Designing a minibinder against peptidase M24 (PepQ)

Target, PepQ from Nitrososphaerota (possibly one domain of it): MSFANANDLFDTGYHSTLNPLIIASGTNSSLPHAQVTKRKFADGDMITVDLTLRYRGYVSDATRTFGLGAISKEKRTVYEIVKESQKVGLKAVRPQKTCASVDDACRKIIEEHSYGPHFIHSTGHGIGLDVHENPSISGKSKEKLKKDMAITVEPGIYIPKRFGVRIEDSLIVKDRVYVMHKFTKDLIVI

Starting binder, 63 residues: MTLKELLEKINEILDEIDDDDSDEEIAEKENEMREAVVEFFDENMKPPDDIAKDDGYDPNFEI

Predicted complex (target, then binder):
């Protein structure tokens, strides 16, 4: 059974609006939802690419942040903090754990490095036929994760008017999480 | 397409944008970038039927 057969339930003709493409470079990367602008990439940029994808009704949401040219020590350090936060967040996802516990895991890493005020959104959200569904993966959510839920884990640090970093995976909640994306979390610099 | 190739392609498209370009010309460039990003992500996403068959093991998670 290919994509087509496995997704017949999801390909019902229902197509919610996907998020706009985000390609946010340099100072624009400090804005979590910055849309494409005329700003050209420049040496030293961090570049956030965020895409929602629909195939036969099935939604995934992924973000990676990349570097161009001479990336400063501070930018590399912030990247590694977000990468560790995201890794810890993925490991915290288990059936019967609260959404708050996943957010706490990600947020604690970032707070321990003194960037807490710069992590300005929830760790993630449910996905399904819509890009954003319940549950919210936030510190206030007492909702428990259930096997086969689809959610995102997407910690980020955003330093106003300077740069930002976000790393996001879509995943399925299982005894060991099923991460939907195959590409690296290592910082790629071009 | 690799991540590096994607970013190089996006950079080339952005370099073609002129300050005098119309809204329609800019929208066309945005669509070009969107298509490249979609192609890249589609190639690197696990198929949904693998999700249905998978017992939750993720080798990248255990690294």
């Amino acid at each position: 059974m290919s994509f087509a057969n496995a997704n017949d339930l999801f390909d019902t003709g229902y197509h919610s609006t996907l998020n706009p493409l985000i390609i946010a470079s340099g100072t624009n990367s400090s804005l979590p939802h910055a849309q494409v602008t005329k700003r050209k990439f420049a040496d030293g940029d961090m570049i956030t690419v965020d895409l929602t994808l629909r195939y036969r009704g099935y939604v995934s949401d992924a973000t990676r942040t990349f570097g161009l040219g001479a990336i400063s020590k501070e930018k590399r350090t912030v990247y590694e903090i977000v990468k560790e936060s995201q890794k810890v967040g993925l490991k915290a996802v288990r059936p019967q754990k609260t959404c708050a516990s996943v957010d706490d895991a990600c947020r604690k890493i970032i707070e321990e490095h003194s960037y807490g005020p710069h992590f300005i959104h929830s760790t993630g959200h449910g996905i399904g036929l819509d890009v954003h569904e319940n549950p919210s993966i936030s510190g206030k959510s007492k909702e428990k994760l259930k096997k086969d839920m689809a959610i995102t884990v997407e910690p980020g640090i955003y330093i106003p008017k300077r740069f930002g970093v976000r790393i996001e995976d879509s995943l399925i909640v299982k005894d060991r999480v099923y991460v939907m994306h195959k590409f690296t979390k290592d910082l790629i610099v071009i | 397409m690799t991540l590096k190739e994607l970013l190089e392609k996006i950079n080339e498209i952005l370099d073609e944008i002129d300050d005098d370009d119309s809204d329609e010309e800019i929208a066309e460039k945005e669509n070009e970038m969107r298509e490249a990003v979609v192609e890249f992500f589609d190639e690197n996403m696990k198929p949904p039927d693998d999700i249905a068959k998978d017992d939750g093991y993720d080798p990248n998670f255990e690294i």

The binder's first two helices cover a largely hydrophobic target surface that includes Ile23, Phe41, Leu51, Phe66 and Phe183. The following loop and third helix reach target Tyr58 and Tyr178. Every structure and binding outcome here comes from computation rather than experiment. Each step alters the parent, meaning the best design so far.

1. Q: In what direction, if any, would Leu14Gly/Phe41Asn move binding? A: Predicted binding stays about level, and the parent is kept. Binder position 14 loses its packing against target Phe41, while binder Asn41 only grazes target Leu51 and Phe183, where the ring had rested. The binder shifts, and new first-helix contacts with target Ile188 and Ile190 may compensate.

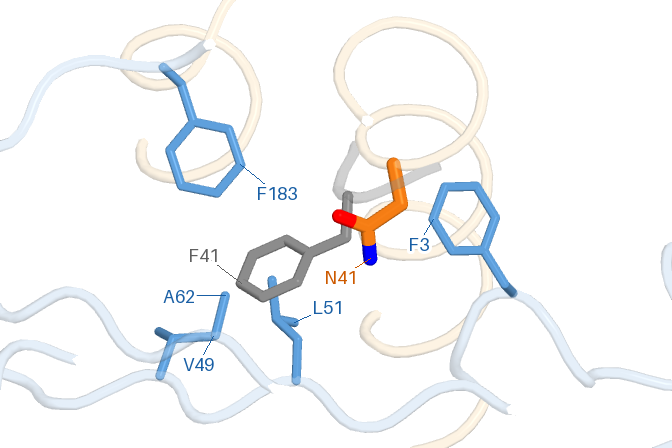
Binder Phe41Asn, old side chain gray and new orange, with target residues including Leu51, Ala62 and Phe183 in blue. Each close-up shows one of several predicted models, with close polar atoms joined by dashes; the text goes by what most predictions agree on, which may be fewer bonds.

2. Q: Is Asn11His/Ile26Phe favourable for binding? A: Yes, it is predicted to be favourable, and both changes carry forward. In the first helix, His11 keeps target Phe41 and adds Leu68. In the second, Phe26 spans target Val36, Thr37 and Lys38, where isoleucine met only Lys38. Either ring may help by covering more surface.

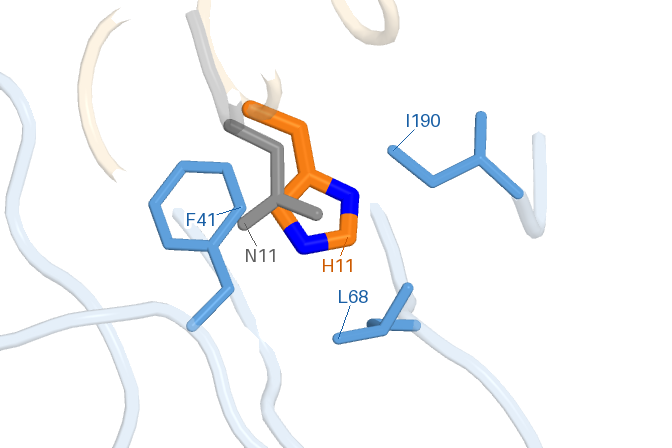
Binder Asn11His with target Phe41, Leu68 and Ile190.

3. Q: With Ile10Lys/Glu62Arg, would the complex be more or less stable? A: Far less stable by prediction, so the parent stays. Binder Ile10 lay against target Ile23 and Phe41, and Glu62, in the tail, formed a salt bridge with target Lys87. The variant cannot be placed reliably, but burying a charge and pairing two positive groups are both plausible costs.

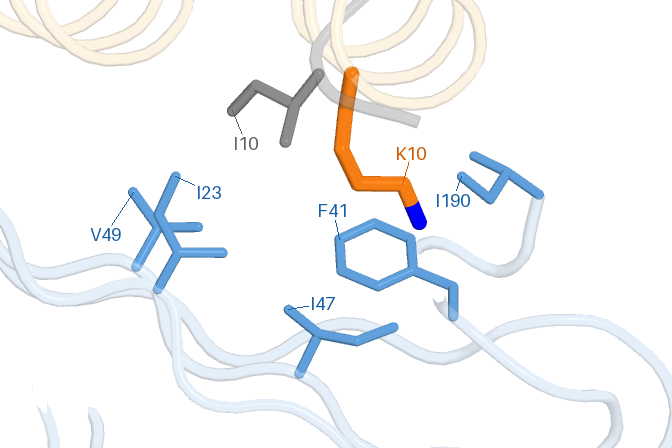
Binder Ile10Lys, laid onto the parent's pose, with target Ile23, Phe41 and Val49.

4. Q: How does Leu14Lys/Pro47Phe bind compared with the parent? A: It is predicted to bind more tightly and becomes the parent. Binder Lys14 preserves the packing against target Phe41 and hydrogen-bonds to the backbone of Thr37 and Arg39, as suits a long hydrocarbon chain tipped with an amine. In the loop, Pro47 only brushed target Tyr178, whereas Phe47 rests on target Tyr55. Either change could be responsible.

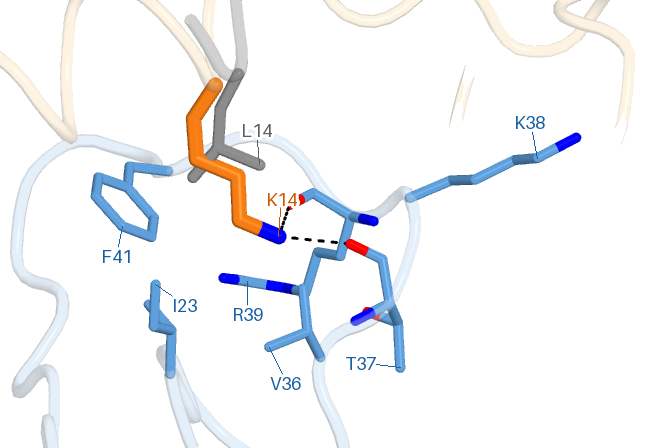
Binder Leu14Lys with target Thr37, Arg39 and Phe41.

5. Q: Which way, if at all, would Arg34Tyr/Phe41Tyr move binding? A: Downward, the prediction says, and neither change is kept. On the second helix, Tyr34 retains target Leu21 and adds Leu51. Binder Tyr41 hydrogen-bonds to the backbone of target Leu51 and Ala62 but loses Phe183. The added hydroxyl may push the ring out of a snug hydrophobic fit.

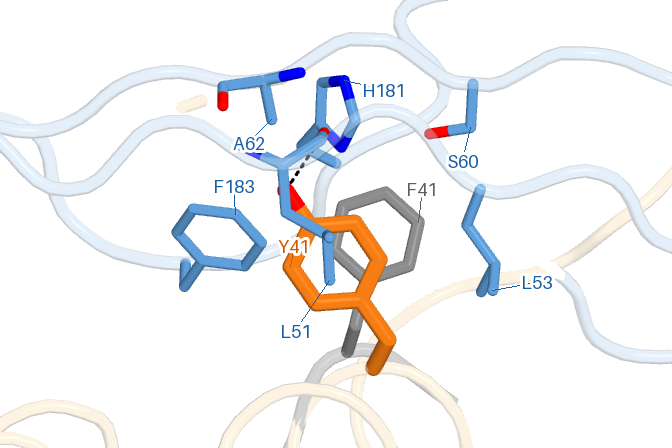
Binder Phe41Tyr with target Leu51, Leu53, Ala62 and Phe183.

6. Q: Could you say whether Leu3Tyr/Leu7Phe favours binding? A: It is computed to be unfavourable, so the parent stands. Binder Tyr3 leaves target Ile188 for Arg64, Phe183 and Thr184, while binder Phe7 adds target Val49 to Phe66, Ile188 and Ile190. These broader contacts do not explain the decline, though the rings may crowd this end of the first helix.

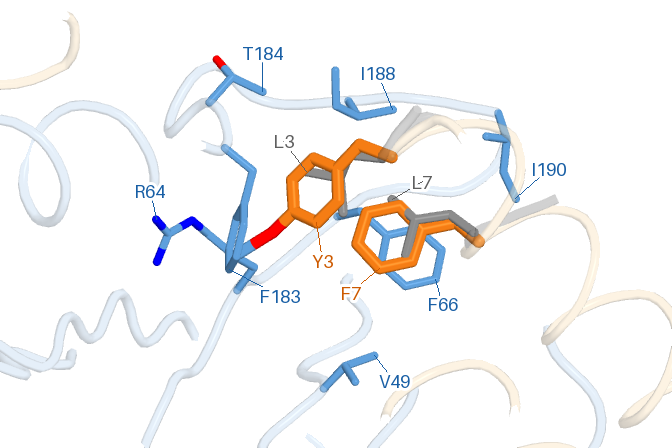
Binder Leu3Tyr/Leu7Phe with target Arg64, Phe66, Phe183 and Ile188.

7. Q: If Leu3Ala/Asp42Val went into the binder, would the complex be more or less stable? A: More stable, as modelled, and both changes are kept. Binder Ala3 still reaches target Ile188. Late in the second helix, Asp42 scarcely met target Leu53, whereas Val42 sits against Leu53 and Tyr55. A nonpolar group probably suits that patch better than a carboxylate, though its effect is not isolated. Binder Phe47 also gains target Arg56 and Tyr58.

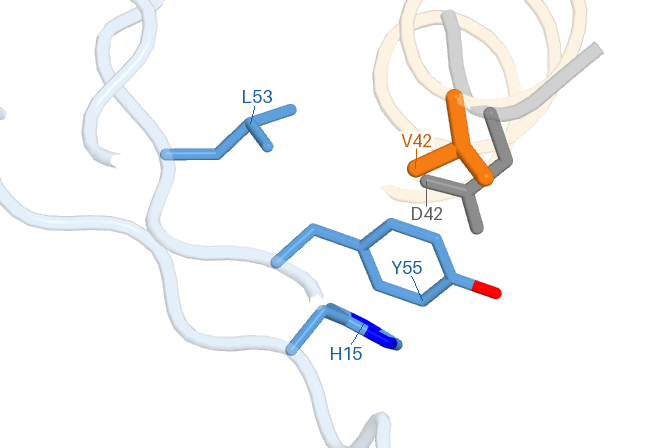
Binder Asp42Val with target His15, Leu53 and Tyr55.

8. Q: How does binding of Glu35Ser/Phe47Asp compare with the parent's? A: It is predicted to be much the same, and the parent remains. Binder position 35 only skims the target with either side chain. Binder Asp47 trades packing against target Tyr55, Arg56 and Tyr58 for a salt bridge to Arg56. Binder Pro48 and Ile51 pick up the tyrosines, perhaps evening the exchange.

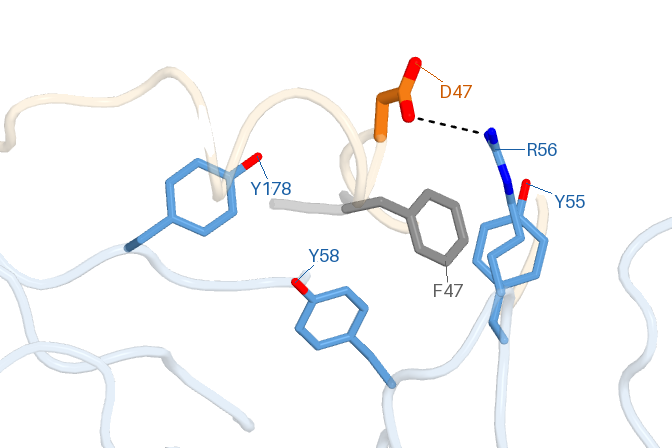
Binder Phe47Asp with target Tyr55, Arg56 and Tyr58.

9. Q: In what direction, if any, would Ile10Val/Arg34Leu move binding? A: Sharply downward in the prediction, so both changes are dropped. In the parent, Ile10 contacts target Ile23 and Phe41, and Arg34 lies against target Thr17. No dependable pose emerges for the variant. Valine may underfill the hydrophobic site, but the change at binder position 34 could also be responsible.

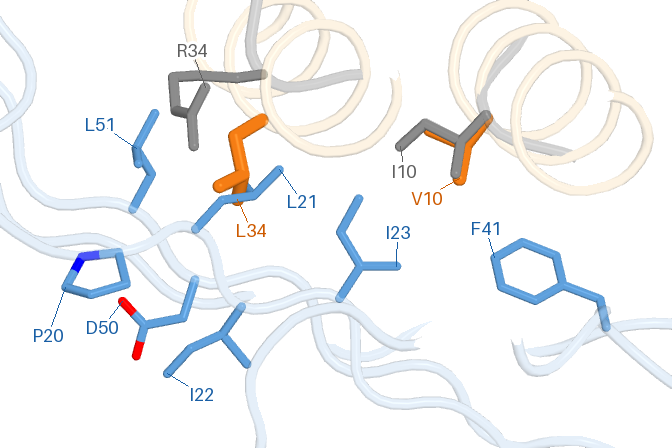
Binder Ile10Val/Arg34Leu, laid onto the parent's pose, with target Leu21, Ile23, Phe41 and Leu51.

10. Q: Would Asp15Glu/Phe41Leu be favourable for binding? A: Yes, predicted binding improves, and this becomes the parent. Binder position 15 keeps its backbone hydrogen bond to target Lys40. Binder Leu41 gives up target Ala62 but holds Leu51, Leu53 and Phe183. Binder Glu35 and Asp49 gain hydrogen bonds to target His15 and Tyr58, respectively. The smaller leucine may let the helix settle, although Glu15 could contribute.

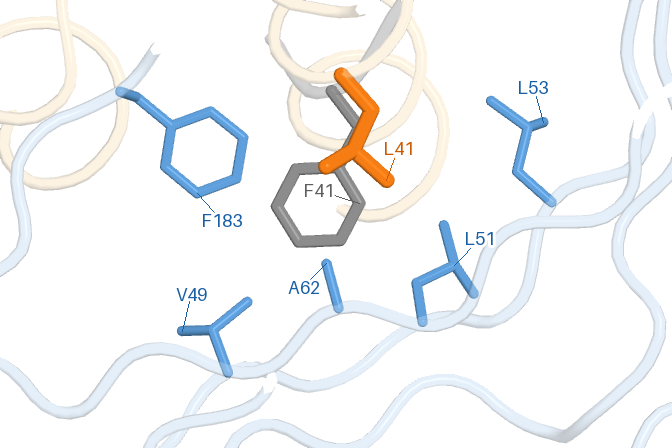
Binder Phe41Leu with target Leu51, Leu53 and Phe183.

11. Q: Would Phe40Leu/Pro48Asn leave the complex more or less stable? A: It is expected to be less stable, and the parent is retained. Binder Phe40 leaned on target Phe183, but Leu40 finds no lasting partner. In the third helix, Asn48 replaces proline's packing against target Tyr58 and Ile172 with a backbone hydrogen bond to Tyr58. Lost nonpolar contact at either site could explain the decline.

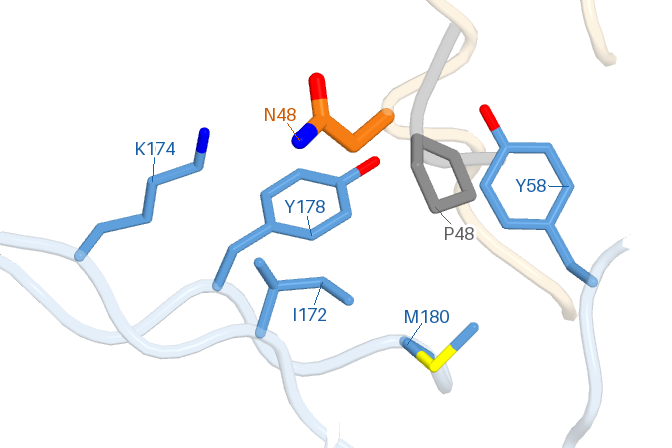
Binder Pro48Asn with target Tyr58, Ile172 and Tyr178.

12. Q: How does Asp19Asn/Ile63Glu bind relative to the parent? A: About equally well by prediction, so the parent stays. Binder loop residue 19 bonds to target Lys38 through its own backbone, which asparagine also supplies. The binder's terminal Ile63 only grazed target Lys87, so probably little is lost when Glu63 makes no persistent contact.

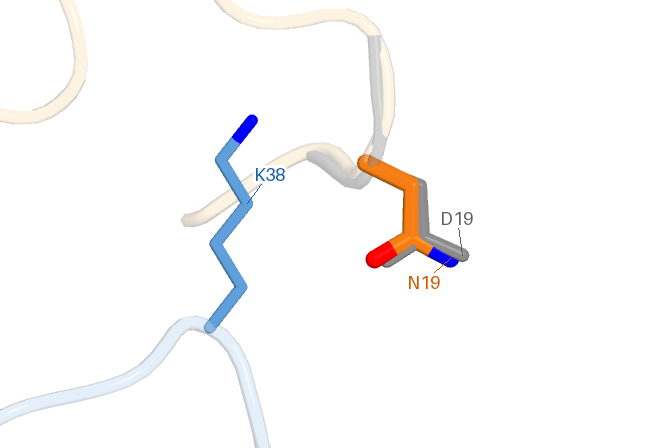
Binder Asp19Asn with target Lys38.

13. Q: Which way, if at all, would Asp18Tyr/Arg34Tyr move binding? A: Predicted binding hardly moves, and neither change is kept. Binder loop position 18 remains at the fringe, near target Lys38. Binder Tyr34 exchanges target Phe10 and Thr17 for Phe3 and Leu51, while binder Glu35 loses its bond to target His15. Tolerance of Tyr34 here suggests that Tyr41 was the liability in step 5, although the parents differ.

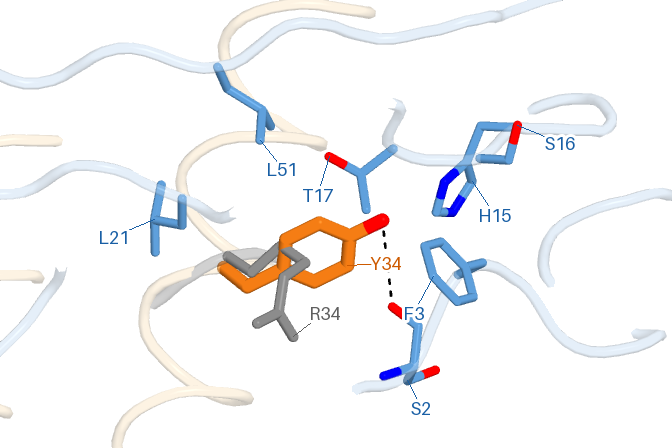
Binder Arg34Tyr with target Phe3, His15, Thr17 and Leu51.

14. Q: Is Asn31Tyr/Phe61Lys favourable for binding? A: It is modelled as roughly neutral, and the parent stands. Binder Asn31, in the second helix, brushed target Phe10, and Phe61, in the tail, rested on target Val179. Neither replacement stays in contact, suggesting that these interactions contribute little.

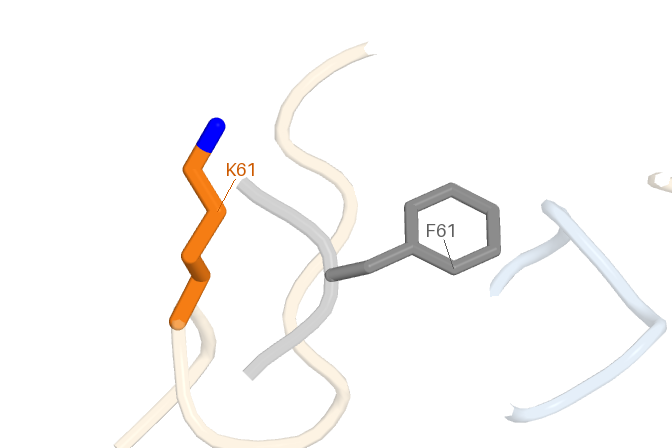
Binder Phe61Lys, with the parent laid onto the new pose and no target residue near enough to draw.

15. Q: With Lys4His/Asp19Ala, would the complex be more or less stable? A: About equally stable, as computed, so the parent remains. In the first helix, His4 covers target Ile188 and Ile190 as lysine did. Binder Ala19 keeps the backbone hydrogen bond to target Lys38, again suggesting that the side chain matters little there.

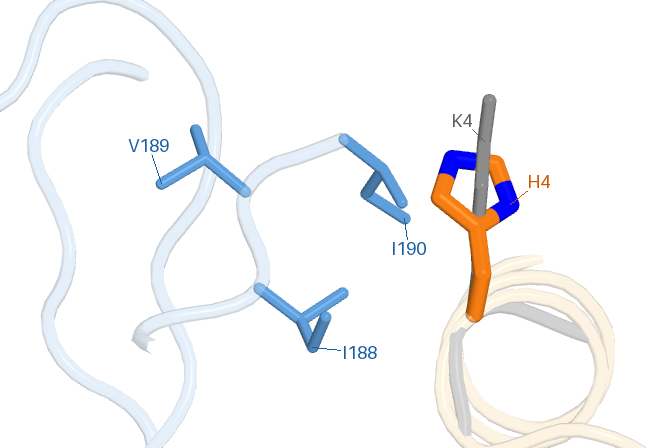
Binder Lys4His with target Ile188, Val189 and Ile190.

16. Q: How does Phe40Leu/Phe47Leu bind compared with the parent? A: It is predicted to bind far more weakly and is set aside. The pose moves: binder position 40 goes from target Phe183 to Phe66, and binder position 47 leaves target Tyr55, Arg56 and Tyr58 for Lys182, Phe183 and Thr184. Both variants containing Leu40 fare worse, while losing Phe47 was tolerated in step 8. This hints that Phe40 anchors the helix, though it is never changed alone.

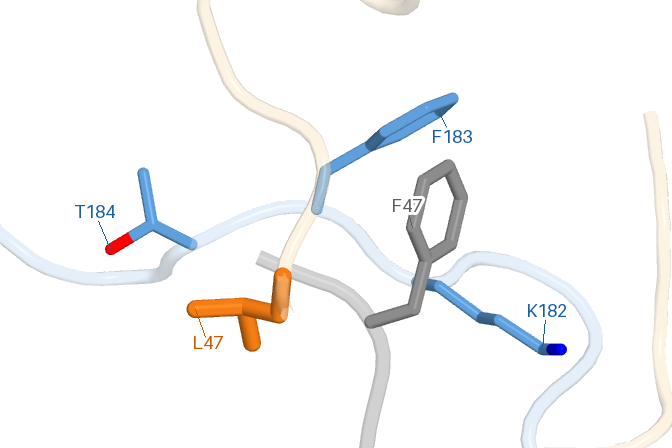
Binder Phe47Leu, with the parent laid onto the new pose, beside target Lys182, Phe183 and Thr184.

The best design comes from step 10 and carries Leu3Ala/Asn11His/Leu14Lys/Asp15Glu/Ile26Phe/Phe41Leu/Asp42Val/Pro47Phe. Its predicted binding is far better than the starting binder's, and its interface is modelled with confidence.

Final binder: MTAKELLEKIHEIKEEIDDDDSDEEFAEKENEMREAVVEFLVENMKFPDDIAKDDGYDPNFEI

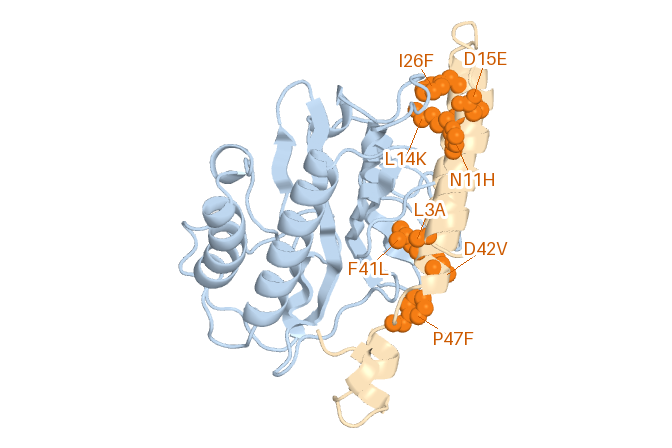
The final complex, target pale blue and binder pale orange, with side chains that differ from the start as orange spheres.

Against this target, the predictions favour a closely fitted hydrophobic centre, although paired changes leave each position's role an inference. Binder Ile10 meets target Ile23 and Phe41, binder Leu7 meets target Phe66, and binder Phe40 and Leu41 meet target Phe183. Binder Val42, Phe47 and Pro48 extend the packing across target Tyr55 and Tyr58. At the rim, they favour rings at binder positions 11 and 26, and a lysine at 14 that both packs and bonds to the target backbone.

The predictions argue against charging or shortening binder Ile10, shrinking Phe40, placing aromatics at both 3 and 7, or putting tyrosine at 41. Binder positions 4, 18, 19, 31, 61 and 63 appear tolerant of the replacements tried.